The target was a type II toxin-antitoxin system VapC family toxin from Verrucomicrobiae.

Target sequence: MKVLVDSHIAVWWLDDPSRLSQRAREVIADPANEVFLSAATVWELGLKIAKGKLLMPVDFTDVLREDGFSDLPITVDHANASIHLPRHHGDPFDRLLIAQAIVDDLVLITRDAAMFEYELALLKG

Starting nanobody, numbered sequentially along the chain: EVQLVESGGGLVQPGGSLRLSCAASGRTFSKYPMAWFRQAPGQEREFVAGINNAGSNTLYADSVRGRFTNSRDNSKNTLYLQMNSLRAEDTAVYYCAASKVITEDQKEPPSARSYWGQGTLVTVSS

Predicted structure:
């Protein structure tokens, strides 16, 4: 399957995968699955680091790539889709993730209840 | 795996200075963000200062900002905390910690993969 992780899922995978649901751990760990890391997530985490709320290794994107994560760039189609989402969620990074999951037909792994208000394939993280 | 040993604690007068060291062993010191936490008697352990694995980004609790400086030397596998303008409320056991992710949010406990030292006592008293 093709999956997209949100920022909390990516952080927990890097820090301590035991904090994830058993299903999320199994899906992310299975080499038969394609696991994507969005440029939106990298940007969101970078902003939290710059605000002094979070410290992570400087090479955290490379660490995740070594764990088998594939890059997912933000396209104009992703941005346009995010503009037209129903207003269940106001966070622009999360709206981009939802849009990417819909446009690219990805299963979004998340624990955020607001994302379950949207009509897309979800997996509780 | 990382093993951590703090040193440099002691008795100091208010307004004084003290430098703590945290010696790390293991081959992965440069892969870990590092932090100092402290715990006063009867209090919860609290975040003091953090530094990323490269030493290029630091963060401080508001109570110590401007008085404490966190630094690291990856060639010596050592973390430092320079404490200036010490106050009685800085009296605590100081711990160094290594973790892949560090936040100042005390609602999220350190992960099971975090490494902790045994602590060094700092007493600020006239």
């Amino acid at each position: 399957m093709k999956v997209l992780v949100d920022s909390h899922i990516a952080v927990w995978w890097l820090d301590d995968p035991s904090r994830l649901s058993q299903r999320a751990r199994e899906v992310i760990a299975d080499p038969a699955n394609e696991v994507f890391l969005s440029a939106a997530t990298v940007w969101e985490l970078g902003l939290k680091i710059a605000k002094g709320k979070l410290l992570m290794p400087v090479d955290f994107t490379d660490v995740l790539r070594e764990d088998g994560f594939s890059d997912l760039p933000i396209t104009v189609d992703h941005a346009n889709a995010s503009i037209h989402l129903p207003r269940h969620h106001g966070d622009p990074f999360d709206r981009l993730l939802i849009a990417q999951a819909i446009v690219d037909d990805l299963v979004l792994i998340t624990r955020d209840a607001a994302m379950f208000e949207y009509e897309l394939a979800l997996l509780k993280g | 795996e990382v093993q951590l040993v703090e040193s440099g604690g002691g008795l100091v007068q208010p307004g004084g200075s003290l430098r703590l060291s945290c010696a790390a062993s293991g081959r992965t010191f440069s892969k870990y963000p590092m932090a100092w936490f402290r715990q006063a008697p009867g209090q919860e352990r609290e975040f003091v200062a953090g530094i990323n694995n490269a030493g290029s980004n630091t963060l401080y609790a508001d109570s110590v900002r401007g008085r404490f400086t966190n630094s690291r030397d990856n060639s010596k596998n050592t973390l430092y905390l320079q404490m200036n303008s010490l106050r009685a409320e800085d009296t605590a056991v100081y711990y160094c910690a290594a973790s892949k992710v560090i936040t100042e949010d005390q609602k999220e406990p350190p992960s099971a993969r975090s490494y902790w030292g045994q602590g060094t006592l700092v007493t600020v008293s006239s």

All structures and binding outcomes here were computed predictions, not measurements.

The first candidate changed binder Asn57 to Arg, Leu59 to Tyr and Lys100 to Pro. Leu59 had rested against target Gly52 and Leu55, while the other two only grazed the target. Predicted binding was sharply reduced from the starting baseline, and no reliable pose emerged. Tyrosine may have crowded the site, or proline distorted CDR3.

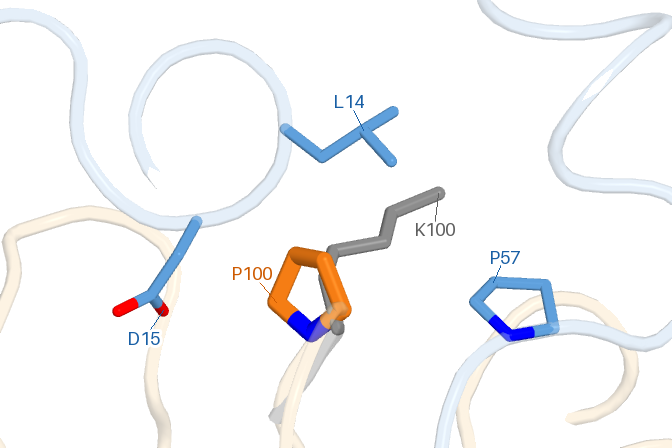
Binder Lys100 to Pro, with the old side chain gray, the new one orange, and target Leu14, Asp15 and Pro57 blue. Throughout, dashed lines are the polar contacts of just the one model drawn; the discussion ignores those that don't recur across predictions.

Next, binder Gly50 went to Arg, Glu104 to Arg and Arg113 to Tyr. Gly50 had brushed target Leu55, Glu104 had formed a salt bridge with target Lys53, and Arg113 had lain against target Pro17. Predicted affinity fell steeply, leaving the pose uncertain. Charge reversal beside the lysine was one possible cause.

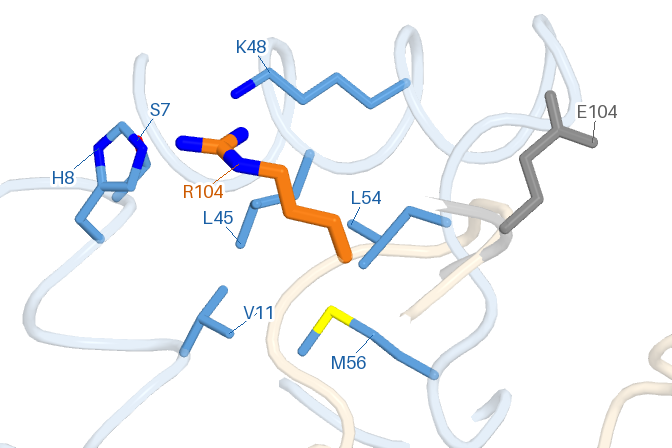
Binder Glu104 to Arg, overlaid on the baseline pose, with target Val11, Lys48, Leu54 and Met56.

Binder Ser111, which hydrogen-bonded to target Asp15 and packed against Asp16, was changed to Thr. Predicted binding was essentially unchanged. Threonine kept only a light touch on target Asp16, suggesting that the hydrogen bond contributed little.

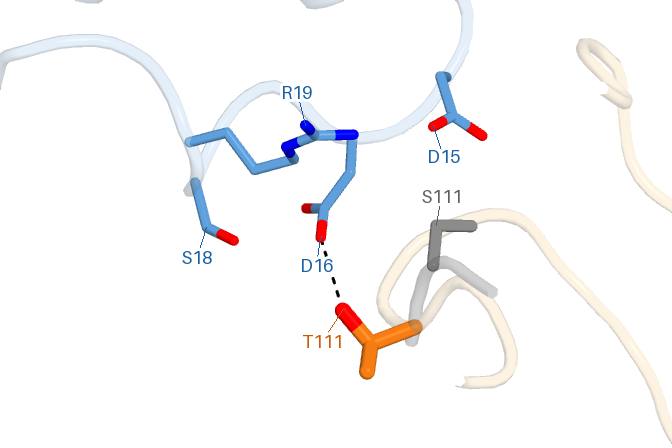
Binder Ser111 to Thr, with target Asp15, Asp16, Ser18 and Arg19.

Another candidate combined binder Pro33 to Val, Ile51 to Ser and Asn57 to Leu. The proline had sat against target Met56 and Pro57, and the others had skimmed Leu55. The modelled interaction stayed about as strong. Val33 and Leu57 both met target Leu55 while binder Ile102 lost its packing there, so the changes may have cancelled.

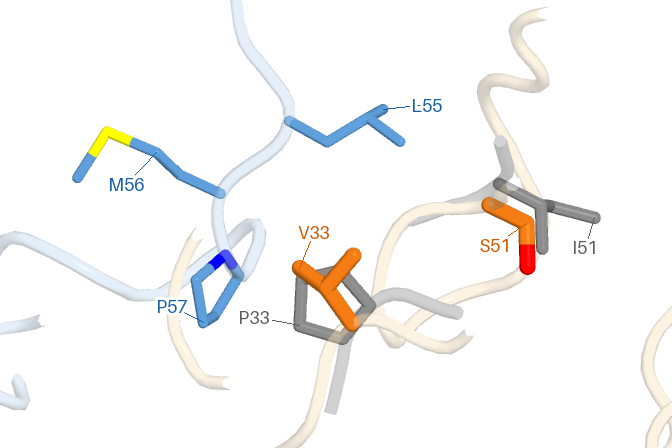
Binder Pro33 to Val and Ile51 to Ser, with target Leu55, Met56 and Pro57.

Binder Asn53 to Leu, Ala54 to Pro and Pro109 to Gly came together. Asn53 had contacted target Pro57 and hydrogen-bonded to the backbone of target Val58, a residue Ala54 also touched. The Pro109 backbone had hydrogen-bonded to target Arg19. A large predicted loss followed, without a dependable pose. Leucine's inability to make a side-chain hydrogen bond may have contributed.

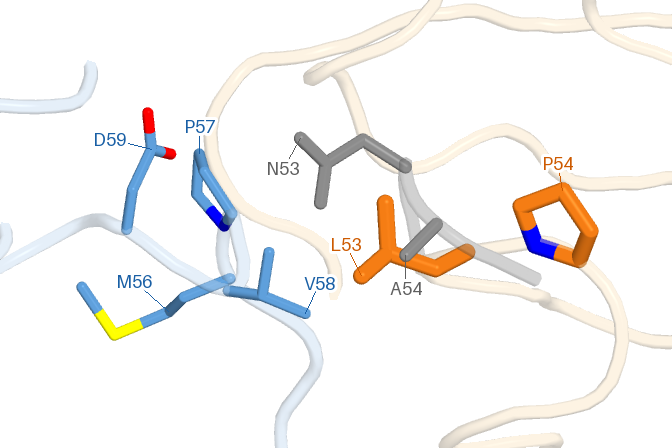
Binder Asn53 to Leu and Ala54 to Pro, overlaid on the baseline pose, with target Met56 through Asp59.

The next edits were binder Asn57 to Thr, Ser99 to Asp and Lys100 to Arg. All three had made only glancing contacts, Ser99 with target Asp15. The modelled interaction became much weaker, and its geometry was unresolved. The new aspartate could have repelled target Asp15.

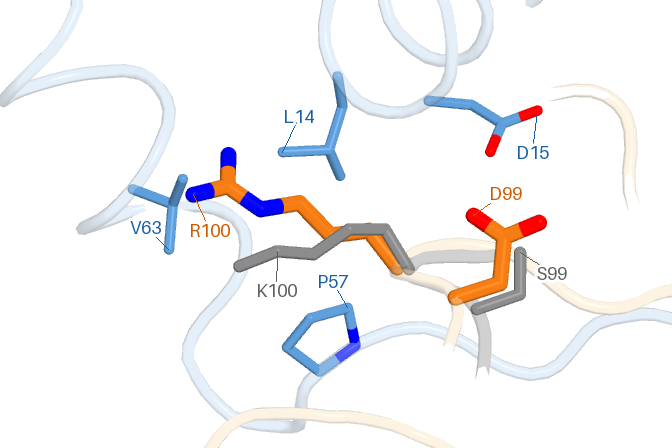
Binder Lys100 to Arg and Ser99 to Asp, with target Leu14, Asp15 and Pro57.

Binder Arg113 to Tyr was then tried alone, at the CDR3 contact with target Pro17. Predicted affinity fell far below the baseline, with no trustworthy pose. This edit could therefore have accounted for the loss in its earlier combination. A rigid ring perhaps fitted poorly where a flexible, charged chain had lain.

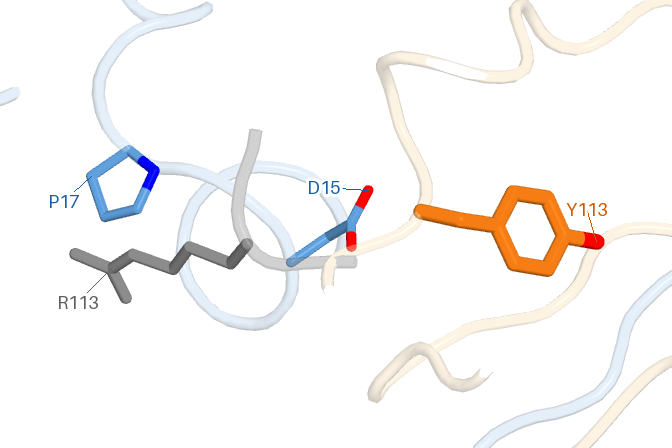
Binder Arg113 to Tyr, overlaid on the baseline pose, with target Asp15 and Pro17.

In CDR2, binder Asn52, lightly touching target Leu55, Met56 and Val58, became Lys. Predicted binding was greatly reduced, and the binder could not be placed reliably. A long, charged side chain may have been costly beside this hydrophobic stretch.

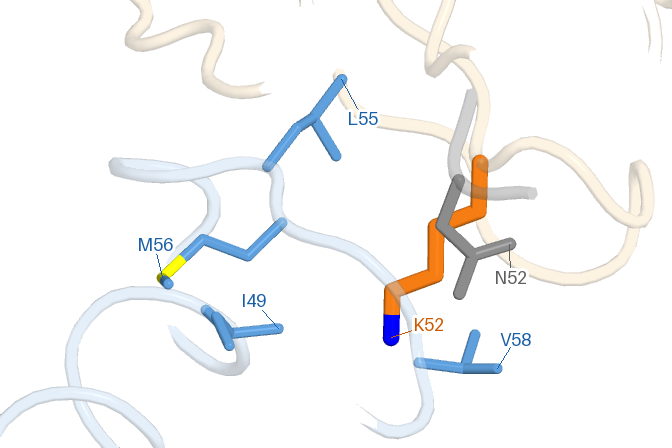
Binder Asn52 to Lys, with target Ile49, Leu55, Met56 and Val58.

The following candidate changed binder Ala54 to Val, Asn57 to Arg and Glu104 to Pro. The old residues had respectively packed against target Val58, grazed Ile49 and Leu55, and paired with the charge of Lys53. Predicted affinity rose sharply, and this became the baseline. Val54 stayed on target Val58, Arg57 lay against target Ile49 and Leu55, and Pro104 packed against target Lys53. Binder Ser99 also gained a hydrogen bond to target Asp15. Added nonpolar contact, including from arginine's long stem, plausibly outweighed the lost salt bridge, though no edit was isolated.

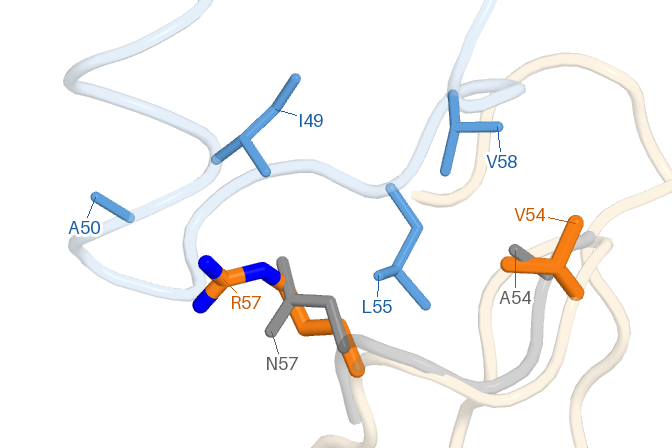
Binder Asn57 to Arg and Ala54 to Val, with target Ile49, Ala50, Leu55 and Val58.

On that baseline, binder Pro33 went to Lys, Pro104 to Ile and Ser111 to Ala. Pro33 had covered target Leu55 through Pro57, Pro104 had met target Lys53, and Ser111 had skimmed target Asp15 and Asp16. The predicted loss was large and the pose indeterminate. Burying lysine against nonpolar residues was a plausible cause, as was losing two loop-stiffening prolines.

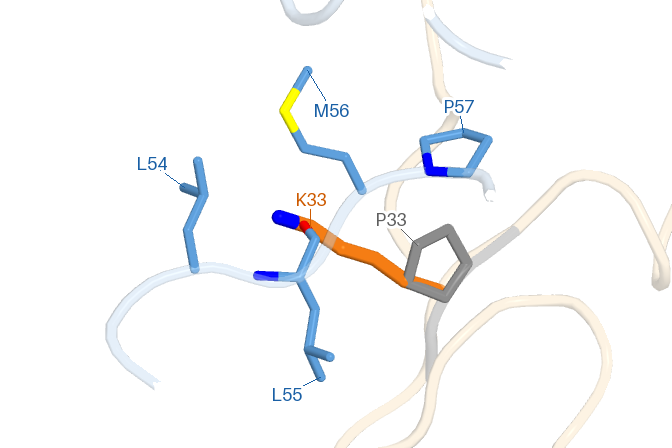
Binder Pro33 to Lys, overlaid on the baseline pose, with target Leu54 through Pro57.

A CDR3 candidate carried binder Ser99 to Phe, Ile102 to Arg and Pro110 to Gln. Ser99 had hydrogen-bonded to target Asp15, and the Pro110 backbone to target Arg19. Ile102 had held target Leu55 through packing and a hydrogen bond between backbones. Predicted binding dropped heavily, with no credible pose. Bulk at 99 or charge at 102 may have disrupted the fit.

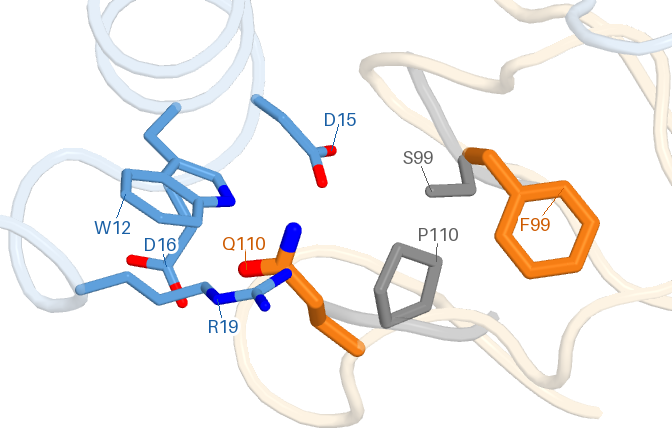
Binder Pro110 to Gln and Ser99 to Phe, overlaid on the baseline pose, with target Trp12, Asp15, Asp16 and Arg19.

Binder Lys100, in loose contact with target Leu14, Asp15 and Leu55 through Pro57, was changed to Leu. The modelled interaction got stronger, and the edit joined the baseline. Leucine kept those light contacts except the one with target Asp15, which also lost its hydrogen bond to binder Ser99. The contacts did not explain the gain, though an uncharged side chain may have suited the largely hydrophobic surroundings.

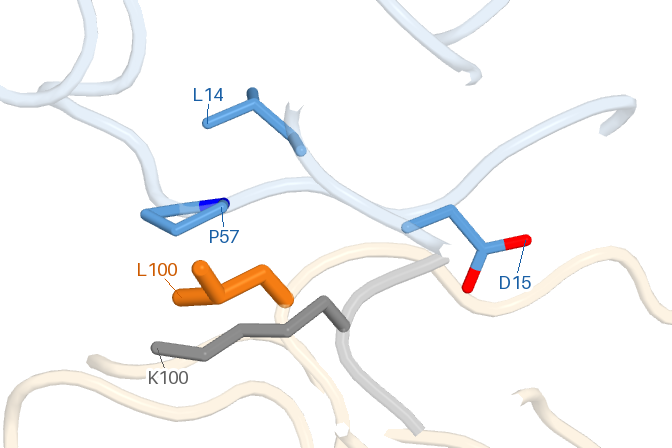
Binder Lys100 to Leu, with target Leu14, Asp15 and Pro57.

Binder Pro33 to Lys was next combined with Arg57 to Ala and Val101 to Trp. Pro33 had rested on target Leu55 through Pro57, Arg57 on target Ile49 and Leu55, and Val101 on target Val11, Asp15 and Met56. Predicted affinity fell steeply, and no pose was convincing. Buried charge, lost packing and an oversized ring were all possible causes.

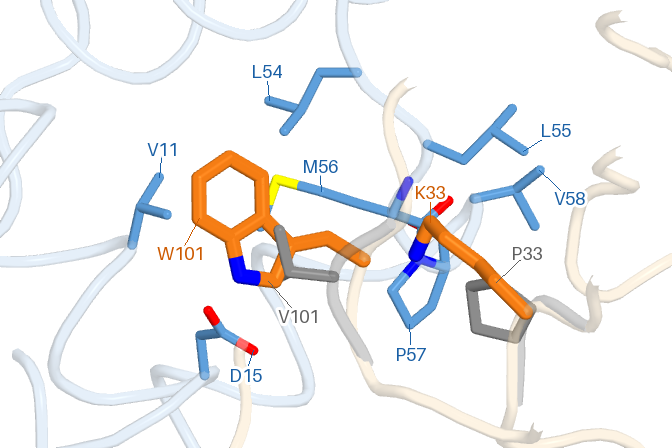
Binder Val101 to Trp and Pro33 to Lys, overlaid on the baseline pose, with target Val11, Asp15 and Leu54 through Val58.

Binder Ser111, by now just brushing target Asp16, became Ile. Predicted affinity held about level. Isoleucine made no lasting target contact, consistent with a position at the interface's edge.

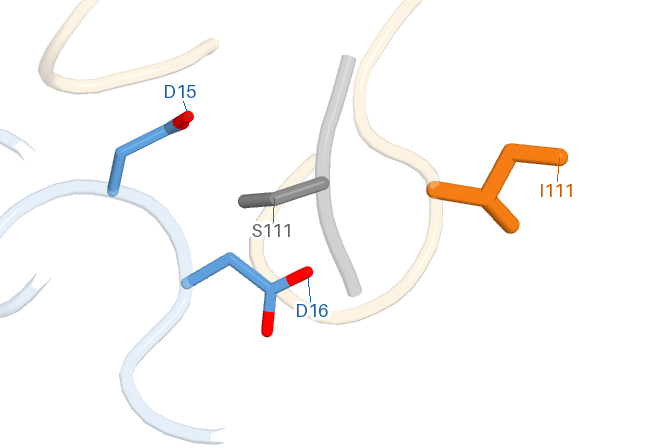
Binder Ser111 to Ile, with target Asp15 and Asp16.

Another candidate changed binder Pro33 to Asn, Val54 to Ala and Gln106 to Arg. These had respectively covered target Leu55 through Pro57, contacted Val58 and grazed Arg19. Predicted binding was reduced. Asn33 lost target Pro57, while Ala54 retained target Val58. Arg106 formed a salt bridge with target Asp15 but approached the like charge of target Arg19, and binder Asn53 gained a hydrogen bond to target Asp59. The new polar bonds apparently could not offset the costs.

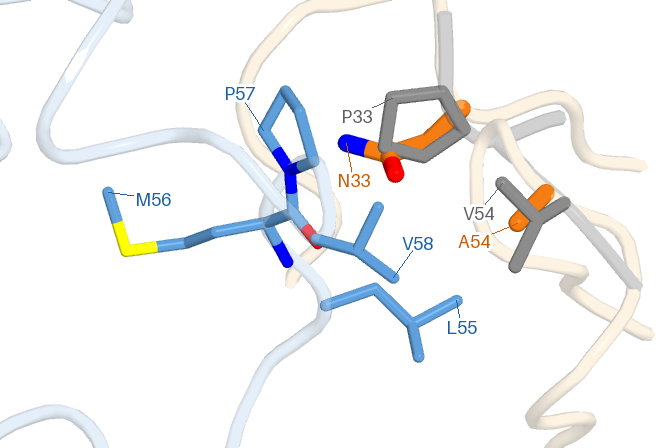
Binder Pro33 to Asn and Val54 to Ala, with target Leu55 through Val58.

Binder Pro33 to Asn was also tried alone, at the same contact with target Leu55 through Pro57. The modelled interaction got weaker. Asparagine again lost target Pro57, and binder Val101 came off target Met56. Since valine had been tolerated in an earlier combination, position 33 seemed to favor a compact nonpolar residue.

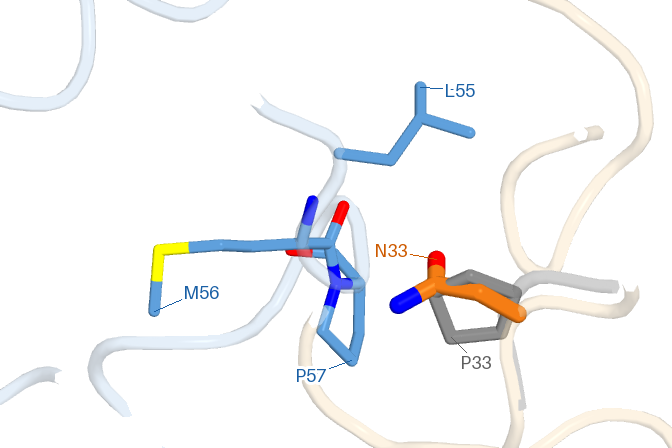
Binder Pro33 to Asn, with target Leu55, Met56 and Pro57.

Binder Ser111, with its faint contact to target Asp16, was changed to Asn. There was no clear predicted gain or loss. Asparagine packed more closely against that aspartate, but contact there appeared to matter little.

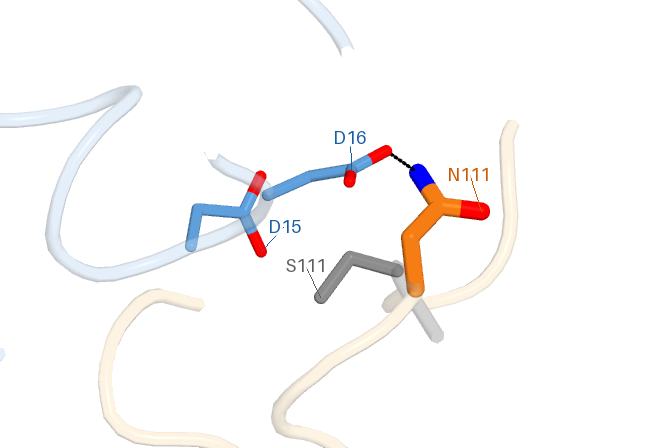
Binder Ser111 to Asn, with target Asp15 and Asp16.

Binder Ile102, which packed against target Leu55 and shared a backbone hydrogen bond with it, was shortened to Val. Predicted binding was effectively unchanged, and the baseline stood. Valine preserved both interactions, so isoleucine's extra carbon was probably dispensable.

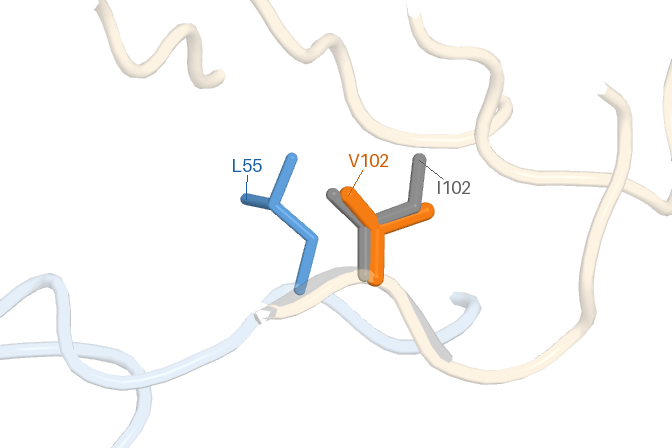
Binder Ile102 to Val, with target Leu55.

The best design carried Ala54 to Val, Asn57 to Arg, Lys100 to Leu and Glu104 to Pro. Its interface was confidently modelled, and its predicted binding was greatly improved over the start.

Final sequence: EVQLVESGGGLVQPGGSLRLSCAASGRTFSKYPMAWFRQAPGQEREFVAGINNVGSRTLYADSVRGRFTNSRDNSKNTLYLQMNSLRAEDTAVYYCAASLVITPDQKEPPSARSYWGQGTLVTVSS

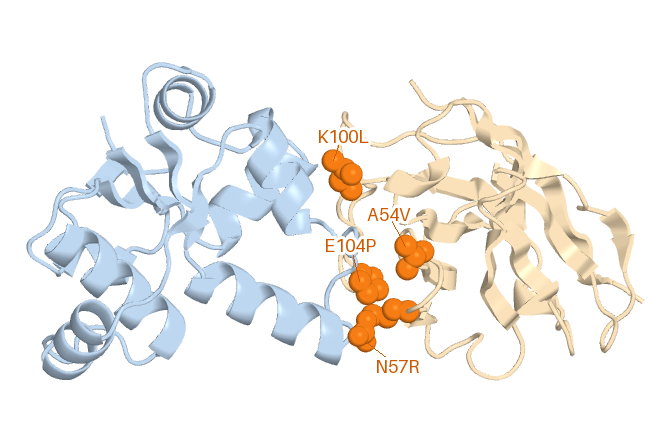
The whole final complex, with the target pale blue, the binder pale orange and side chains differing from the start as orange spheres.

Overall, the predictions favored nonpolar packing along the target loop from Leu55 to Val58. On the binder, that meant compact residues at Pro33 and Val54, the long stem of Arg57, Leu59, and Ile or Val at 102, with Leu preferred to Lys nearby at 100. Binder Asn53 and the backbone at 102 supplied hydrogen bonds to that loop's backbone. Binder Val101 bridged target Val11, Asp15 and Met56, and binder Arg113 covered target Pro17. Binder position 111 was permissive, and the salt bridge from 104 was expendable. The predictions disfavored binder Asn at 33, Lys at 52 and Tyr at 113 individually. Charge at 33, 99 or 102 and large rings at 99 or 101 also looked risky, though these were seen only alongside other edits.